Interviewer: A tyrosine flanked by two arginines stands out in a loop of our target, a putative cytoplasmic protein from Enterobacterales. An 82-residue minibinder is modelled against that site.

The target sequence is: MYTAYDRYRNPLDTGCRVMQNGSHLVGTIAAIHAENLPQDEVRHARCVELKGVNGYFAPEELMRLGRS

The starting binder is: MLEFEKEKFKRVAKEALDRAKEVFKKNELSRDEKFDLAFNFLAEEILKNFFGKPFDPDENYEPPEERKKQYEEIVEEFLKGQ

Co-folded model of the target and the binder:
């Protein structure tokens, strides 16, 4: 089993609200496509899909919101 | 802290929180989401400006509990003014 970690080492999962670092893009994680990746590569791979947003994001470029 | 460093701290914090406000303007965020965003922006800018290194997500530089509490108080006051 893998865990995707955001820019600040918070765990990510589907349904998490996130912001892309360096932009104003906020979205909700639709899927994390990391099942065939070594754990040490998950964070750097463009494996995160956001609901209604084209493209793939690396966990390390995201900031999980609402953890408090 | 020296008086000139207190002024630098206030300026760096203001810049970080102003950047957070720009994200607030473009997105509908809950209070908890705003808190996390503002806290992370503040902590990252302080690290860069007072400790001389760029943010590296592969490094562990969690602030000490006293500084973490200080940042939380700053963000709470900031959010009350929003």
């Amino acid at each position: 089993m893998y865990t995707a970690y955001d820019r600040y080492r918070n765990p990510l999962d589907t349904g998490c609200r996130v912001m892309q670092n360096g932009s104003h893009l906020v979205g909700t994680i639709a899927a994390i496509h990391a099942e065939n990746l070594p754990q040490d590569e998950v964070r750097h791979a463009r494996c995160v899909e956001l609901k209604g947003v084209n493209g793939y994001f690396a966990p390390e470029e995201l900031m999980r919101l609402g953890r408090s | 802290m020296l008086e000139f460093e207190k002024e630098k701290f206030k300026r760096v914090a203001k810049e970080a929180l102003d950047r957070a406000k720009e994200v607030f303007k473009k997105n509908e965020l809950s209070r908890d989401e705003k808190f996390d965003l503002a806290f992370n922006f503040l902590a990252e800018e302080i690290l860069k400006n007072f400790f001389g290194k760029p943010f590296d997500p592969d490094e562990n530089y969690e602030p000490p509990e006293e500084r973490k509490k200080q940042y939380e108080e700053i963000v709470e006051e900031f959010l009350k003014g929003q």

How do they fit together?

Designer: Every structure and binding effect here is computed, and nothing is measured. The binder's second helix lies across target Met19, Met63 and Leu65 and reaches that tyrosine, Tyr8. Its first helix meets target His24, and a later loop approaches target Arg7, Arg9 and Arg43.

Interviewer: Binder Glu33, in the second helix, forms a salt bridge with target Arg17 and rests against it and Leu65. Assume Glu33Asp is introduced. Is binding predicted to drop?

Designer: Yes, sharply, and no reliable bound arrangement emerges. Aspartate keeps the charge but is one carbon shorter, so reach and geometry probably matter here.

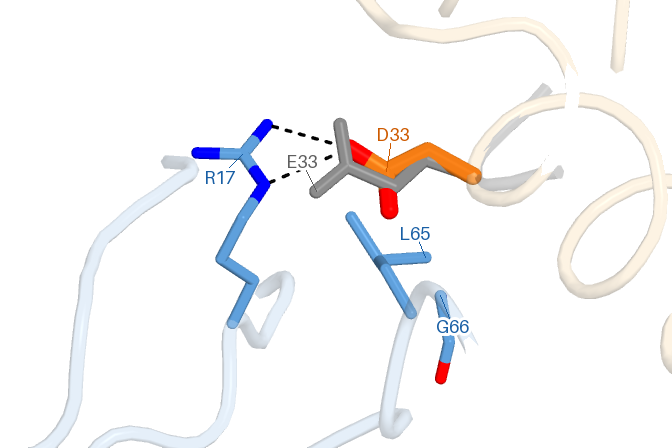
Glu33Asp near target Arg17, Leu65 and Gly66, with the old side chain gray, the new one orange and target residues blue. Here and below, any dashes link polar atoms that lie close in one sampled model; the text goes by what most predictions agree on, which may be fewer bonds.

Interviewer: The next candidate combines Asp32Pro, Glu33Leu and Phe55Lys. Asp32 grazes target Gly66 and Ser68, Glu33 pairs with Arg17, and loop residue Phe55 leans on target Arg7 and Tyr8. Is that a predicted gain, a loss, or neutral?

Designer: A large loss, with no dependable placement. Leucine cannot form the salt bridge, lysine brings positive charge toward Arg7, and proline may disturb the helix. Any could contribute.

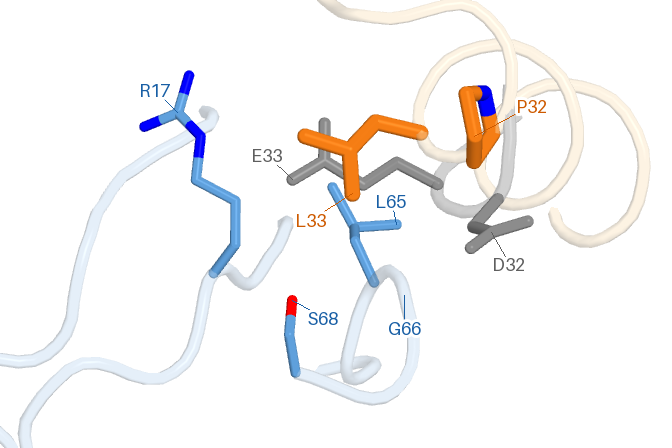
Glu33Leu and Asp32Pro beside target Arg17, Leu65, Gly66 and Ser68.

Interviewer: Consider Glu33Gln, Asp36Glu and Leu37Met, all in the second helix. Beside Glu33's salt bridge, Asp36 hydrogen-bonds to the backbone of target Gly66 and Arg67, and Leu37 covers Met19, Met63 and Leu65. Would switching improve predicted binding?

Designer: No, it is a major setback, and the docking is uncertain. These mutations look conservative, but removing a charge while lengthening two neighbours may spoil a close fit.

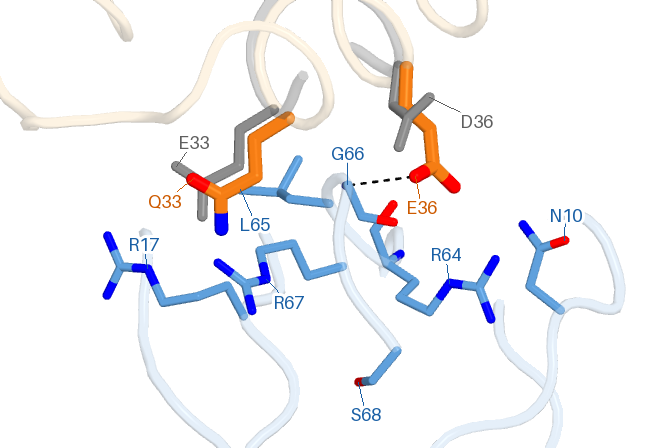
Asp36Glu and Glu33Gln near target Arg17 and the stretch from Arg64 to Ser68.

Interviewer: Lys26, in the first helix, touches target His24. What happens with Lys26Glu, plus Asp36Phe at those backbone bonds and Phe55Leu beside target Arg7 and Tyr8?

Designer: Predicted binding goes down. Glu26 hydrogen-bonds to His24 and Leu55 keeps its partners. Phe36 lies against target Leu65 and Gly66 without the backbone bonds, and binder Asp58 loses its salt bridge to target Arg43. Those polar losses may outweigh the gains.

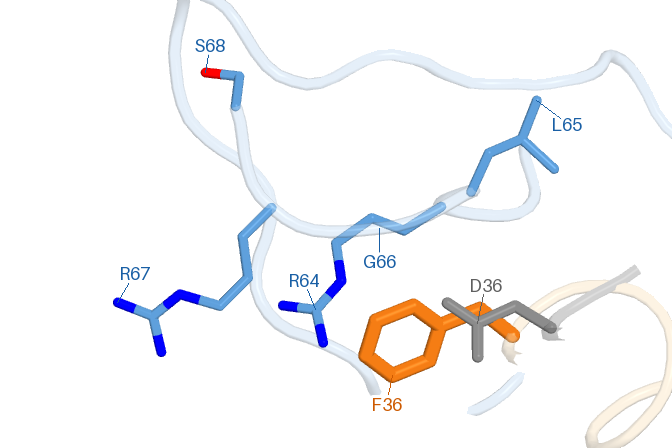
Asp36Phe against target Leu65, Gly66 and Arg67.

Interviewer: Glu22, in the first helix, brushes target His24, while Asn40, in the second, sits against Tyr8 and Met63. Does Glu22Asn with Asn40Lys and Phe55Ile raise, lower or preserve predicted binding?

Designer: It lowers it. Lys40 adds a hydrogen bond to the backbone of target Arg64, but Ile55 scarcely reaches Arg7 and Tyr8, and binder Asp36 and Asp58 lose backbone bonds. A weaker hold on the tyrosine loop is one plausible cause.

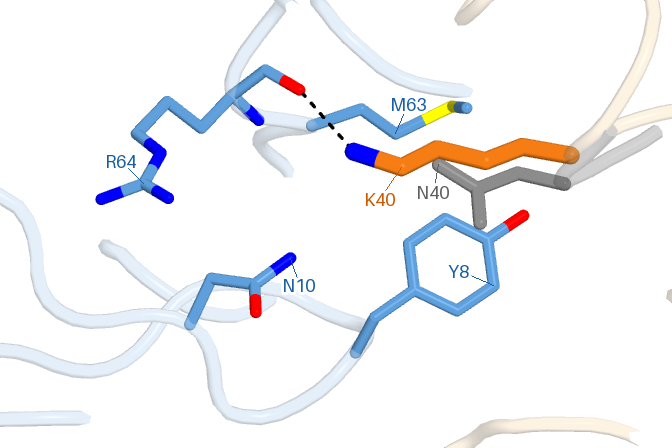
Asn40Lys near target Tyr8, Asn10, Met63 and Arg64.

Interviewer: Val23, in the first helix, contacts target Met19 and His24. Suppose the only mutation is Val23Ile. Is binding predicted to fall?

Designer: No, it is predicted to rise, making this the best design so far. Ile23 keeps the same partners, while binder Lys26, Asn27 and Leu29 lose contacts with target His24 or Val26. The extra carbon may fill space better, though the contacts alone don't explain the gain.

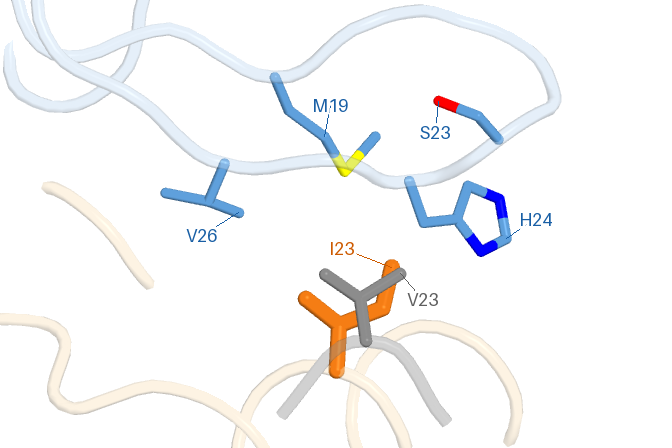
Val23Ile beside target Met19, Ser23, His24 and Val26.

Interviewer: Building on Ile23, take Arg31Tyr. Arg31 is in the second helix and has no lasting target contact. How would you label the prediction: gain, loss or neutral?

Designer: Loss. Tyr31 makes no lasting contact either, and the contacts of binder Lys26, Asn27 and Leu29 return. The interface offers no clear explanation.

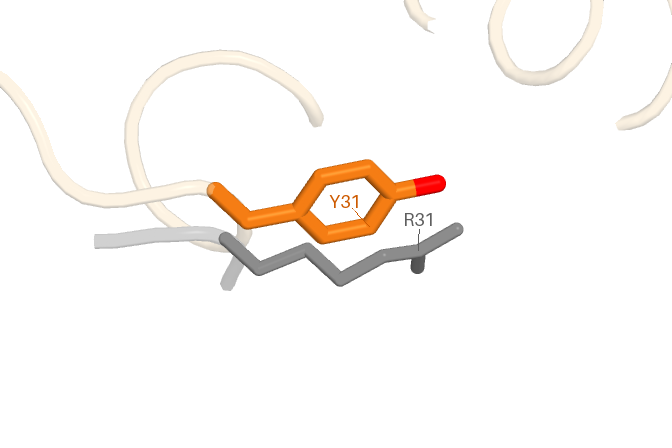
Arg31Tyr, with no target residue close enough to draw.

Interviewer: Loop residue Pro57 bonds through its backbone to target Arg43 and touches target Glu60. Pair Pro57Asp with Glu33Gln at Arg17 and Asn40Phe at Tyr8 and Met63. Is this expected to beat the best design so far?

Designer: No, it is a setback. Gln33 still touches Arg17 but forms no salt bridge, and Asp57 disengages. Phe40 keeps its partners, yet binder Leu37 and Phe41 lose Met63, and Ile23 loses Met19. The bulky ring may be displacing its neighbours.

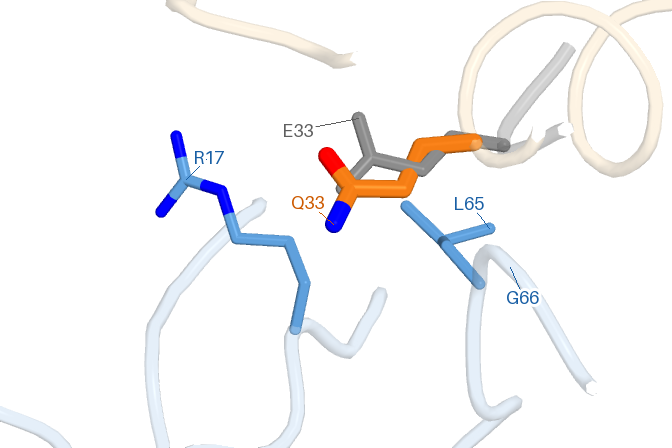
Glu33Gln near target Arg17, Leu65 and Gly66.

Interviewer: Glu28, between the helices, makes a backbone hydrogen bond to Glu33's partner, target Arg17. Phe35, in the second helix, has no regular partner. What happens with Glu28Asp, Glu33Tyr and Phe35Ile?

Designer: Binding likely falls steeply, and the prediction finds no convincing complex. A large neutral ring replacing the acid beside Arg17 is a reasonable suspect, though it is not isolated.

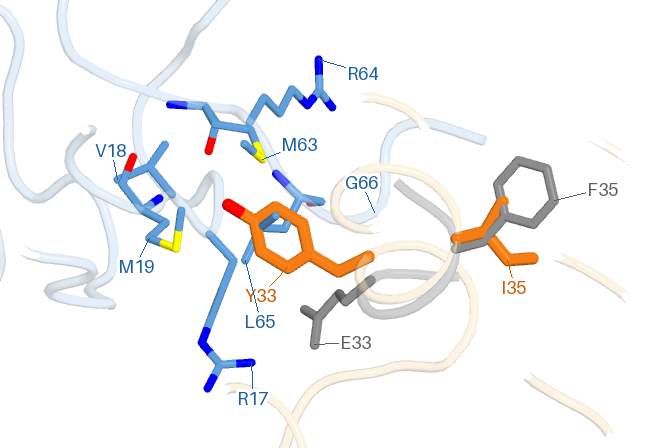
Glu33Tyr and Phe35Ile overlaid on the earlier design's pose, near target Arg17, Met19, Met63 and Leu65.

Interviewer: Asp32 now touches target Ser68, Asp36 holds the Gly66 and Arg67 backbone, and loop residue Asn60 rests on target Arg9. Do Asp32Val, Asp36Asn and Asn60Asp raise, lower or preserve predicted binding?

Designer: They lower it. Asp60 gains a salt bridge to Arg9, but Val32 only skims target Leu65, and Asn36 bonds to that residue's backbone instead. Loosening the grip on the target's tail may cost more than the bridge returns.

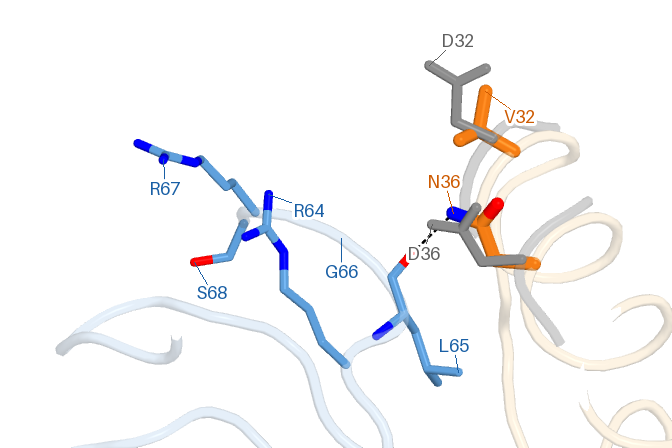
Asp36Asn and Asp32Val along target Arg64 to Ser68.

Interviewer: Assume Glu28Leu and Glu33Leu replace the residues holding target Arg17, and Phe55Met replaces the ring against Arg7 and Tyr8. Is binding predicted to drop?

Designer: Yes, heavily, leaving no trustworthy binding mode. Stripping the acids from around Arg17 probably leaves its charge poorly compensated.

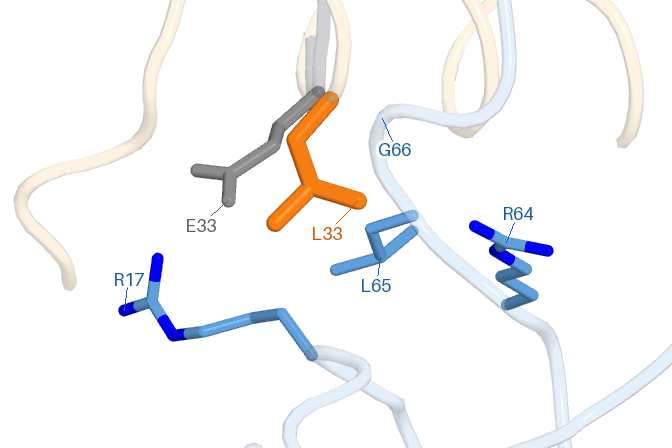
Glu33Leu overlaid on the earlier design's pose, near target Arg17, Arg64, Leu65 and Gly66.

Interviewer: Take Glu28Met at the backbone bond to target Arg17, Asp36Met at the bonds to Gly66 and Arg67, and Phe39Ala, a second-helix position without lasting target contact. Predicted gain, loss or neutral?

Designer: A large loss, again without a settled position. Methionine's side chain cannot replace aspartate's hydrogen bonds well, and removing Phe39 may weaken the binder's own core.

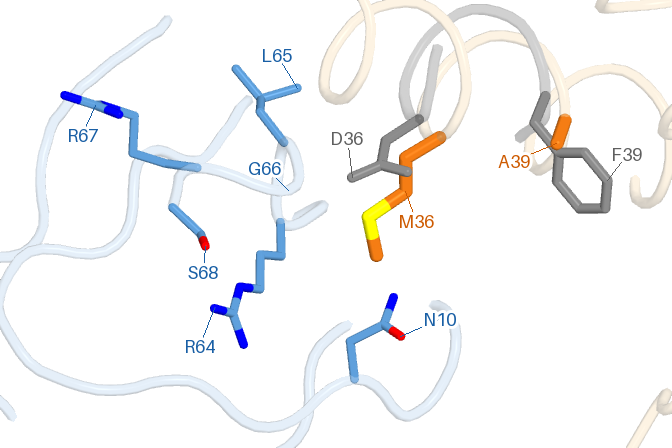
Asp36Met and Phe39Ala near target Asn10 and Arg64 to Ser68.

Interviewer: Binder Arg19, in the first helix, and Arg31 both lack steady partners, while Leu37 now contacts target Met19 and Met63. Would adopting Arg19Glu, Arg31Tyr and Leu37Ile improve predicted binding?

Designer: Yes, and all three carry forward in the best design so far. Glu19 rests on target His24 and hydrogen-bonds to it, and Ile37 reaches Leu65 as well as both methionines. Tyr31 still has no steady partner and was unfavorable alone, so the other two are likelier contributors.

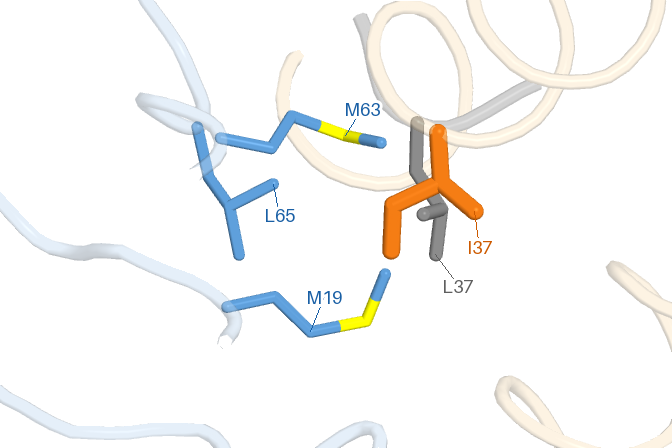
Leu37Ile against target Met19, Met63 and Leu65.

Interviewer: From there, binder Leu17 in the first helix has no regular target contact, Asp36 bonds to the Gly66 and Arg67 backbone, and Asn60 just grazes Arg9. What happens with Leu17Phe, Asp36Thr and Asn60Asp?

Designer: Predicted binding goes up, so this becomes the best design so far. Thr36 keeps a bond to Gly66 and nestles against target Met63 and Leu65. Asp60 rests on Arg9, binder Asp32 and Phe35 settle against Arg67, and Phe17 stays out of the interface. Threonine's hydroxyl and methyl may suit this border between polar backbone and greasy side chains, but the credit is shared.

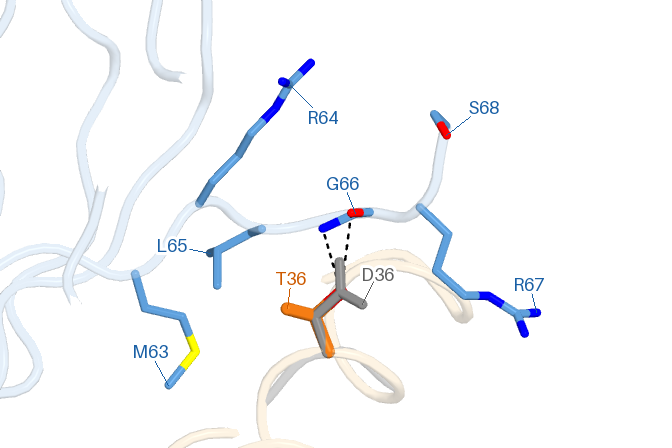
Asp36Thr beside target Met63, Leu65, Gly66 and Arg67.

Interviewer: With those retained, Glu33 pairs with target Arg17, Phe35 touches Arg67, and Phe41, also in the second helix, covers Met19 and Met63. Do Glu33Asp, Phe35Arg and Phe41Trp raise, lower or preserve predicted binding?

Designer: They lower it greatly. Asp33 does form the salt bridge, and Trp41 extends to target Asn21, but Arg35 leaves Arg67. Binder Glu19 loses His24, and Glu28 loses its bond to Arg17. A shorter acid and larger ring may shift the whole fit.

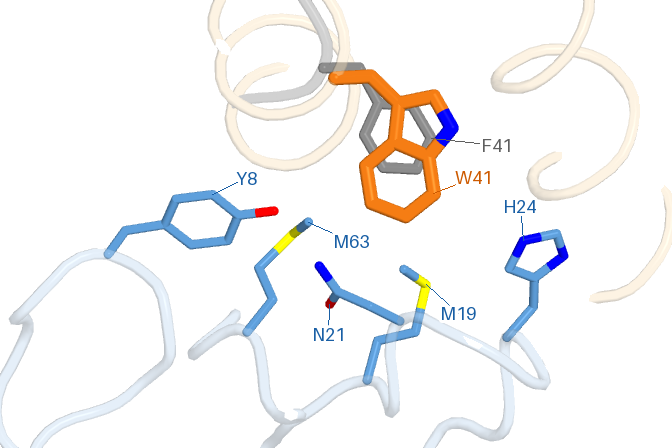
Phe41Trp among target Tyr8, Met19, Asn21, His24 and Met63.

Interviewer: Asp32 lies against target Gly66 and Arg67, forming a salt bridge with the latter. Ile37 covers the methionines and Leu65, and Asp60 touches Arg9. Suppose we introduce Asp32Glu, Ile37Leu and Asp60Asn. Is binding predicted to fall?

Designer: Yes. Glu32 keeps the bridge but loses the close packing, and binder Thr36 slides from Met63 and Leu65 toward Gly66 and Arg67. Leu37 and Asn60 keep their partners. Looser hydrophobic packing may be responsible.

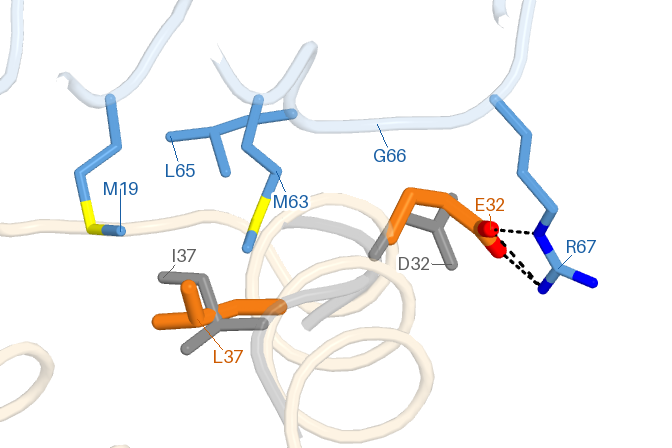
Ile37Leu and Asp32Glu near target Met19, Met63, Leu65, Gly66 and Arg67.

Interviewer: Ile23 contacts target Met19 and His24, Thr36 spans Met63, Leu65 and Gly66, and Asp60 meets Arg9. Is Ile23Val with Thr36Asp and Asp60Asn a predicted gain, a loss, or neutral?

Designer: A loss. Val23 and Asn60 keep their partners. Asp36 bonds to the Gly66 and Arg67 backbone but gives up the hydrophobic contacts, and binder Asp32 loses Gly66 and Arg67, salt bridge included. That suggests positions 32 and 36 work together.

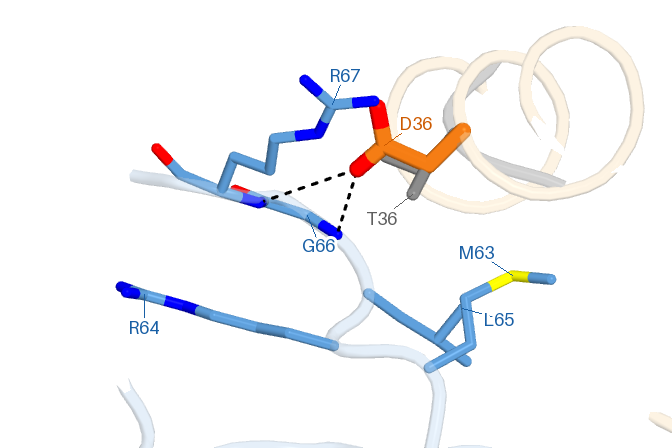
Thr36Asp along target Met63 to Arg67.

Interviewer: Which design comes out best overall?

Designer: The one carrying Leu17Phe, Arg19Glu, Val23Ile, Arg31Tyr, Asp36Thr, Leu37Ile and Asn60Asp. Its interface is confidently modelled, and it is predicted to bind far better than the start.

Its sequence is: MLEFEKEKFKRVAKEAFDEAKEIFKKNELSYDEKFTIAFNFLAEEILKNFFGKPFDPDEDYEPPEERKKQYEEIVEEFLKGQ

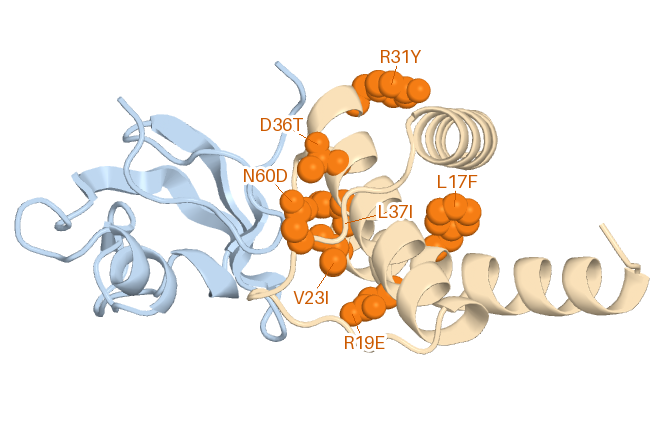
The final complex, with the target pale blue, the binder pale orange and side chains that differ from the start as orange spheres.

Interviewer: So what does this target want from a binder?

Designer: The predictions favor a hydrophobic centre with a polar, largely acidic rim. Binder Ile23, Ile37 and Phe41 cover the patch formed by target Met19, Met63 and Leu65, with a small, partly polar Thr36 at its edge. Binder Asn40 and Phe55 rest on target Tyr8.

Around them, binder Glu33, Asp32, Glu44 and Asp58 pair with target Arg17, Arg67, Arg7 and Arg43 respectively. Binder Glu19 hydrogen-bonds to His24, and Asp60 sits against Arg9.

Above all, the predictions favor keeping glutamate at binder position 33, since every candidate that changes it does worse, even aspartate alone. They also discourage long or bulky residues at 36, larger ones at 40 and 41, and replacing Phe55, though that evidence comes from combined mutations. An added salt bridge or hydrogen bond is not enough when the surrounding fit suffers.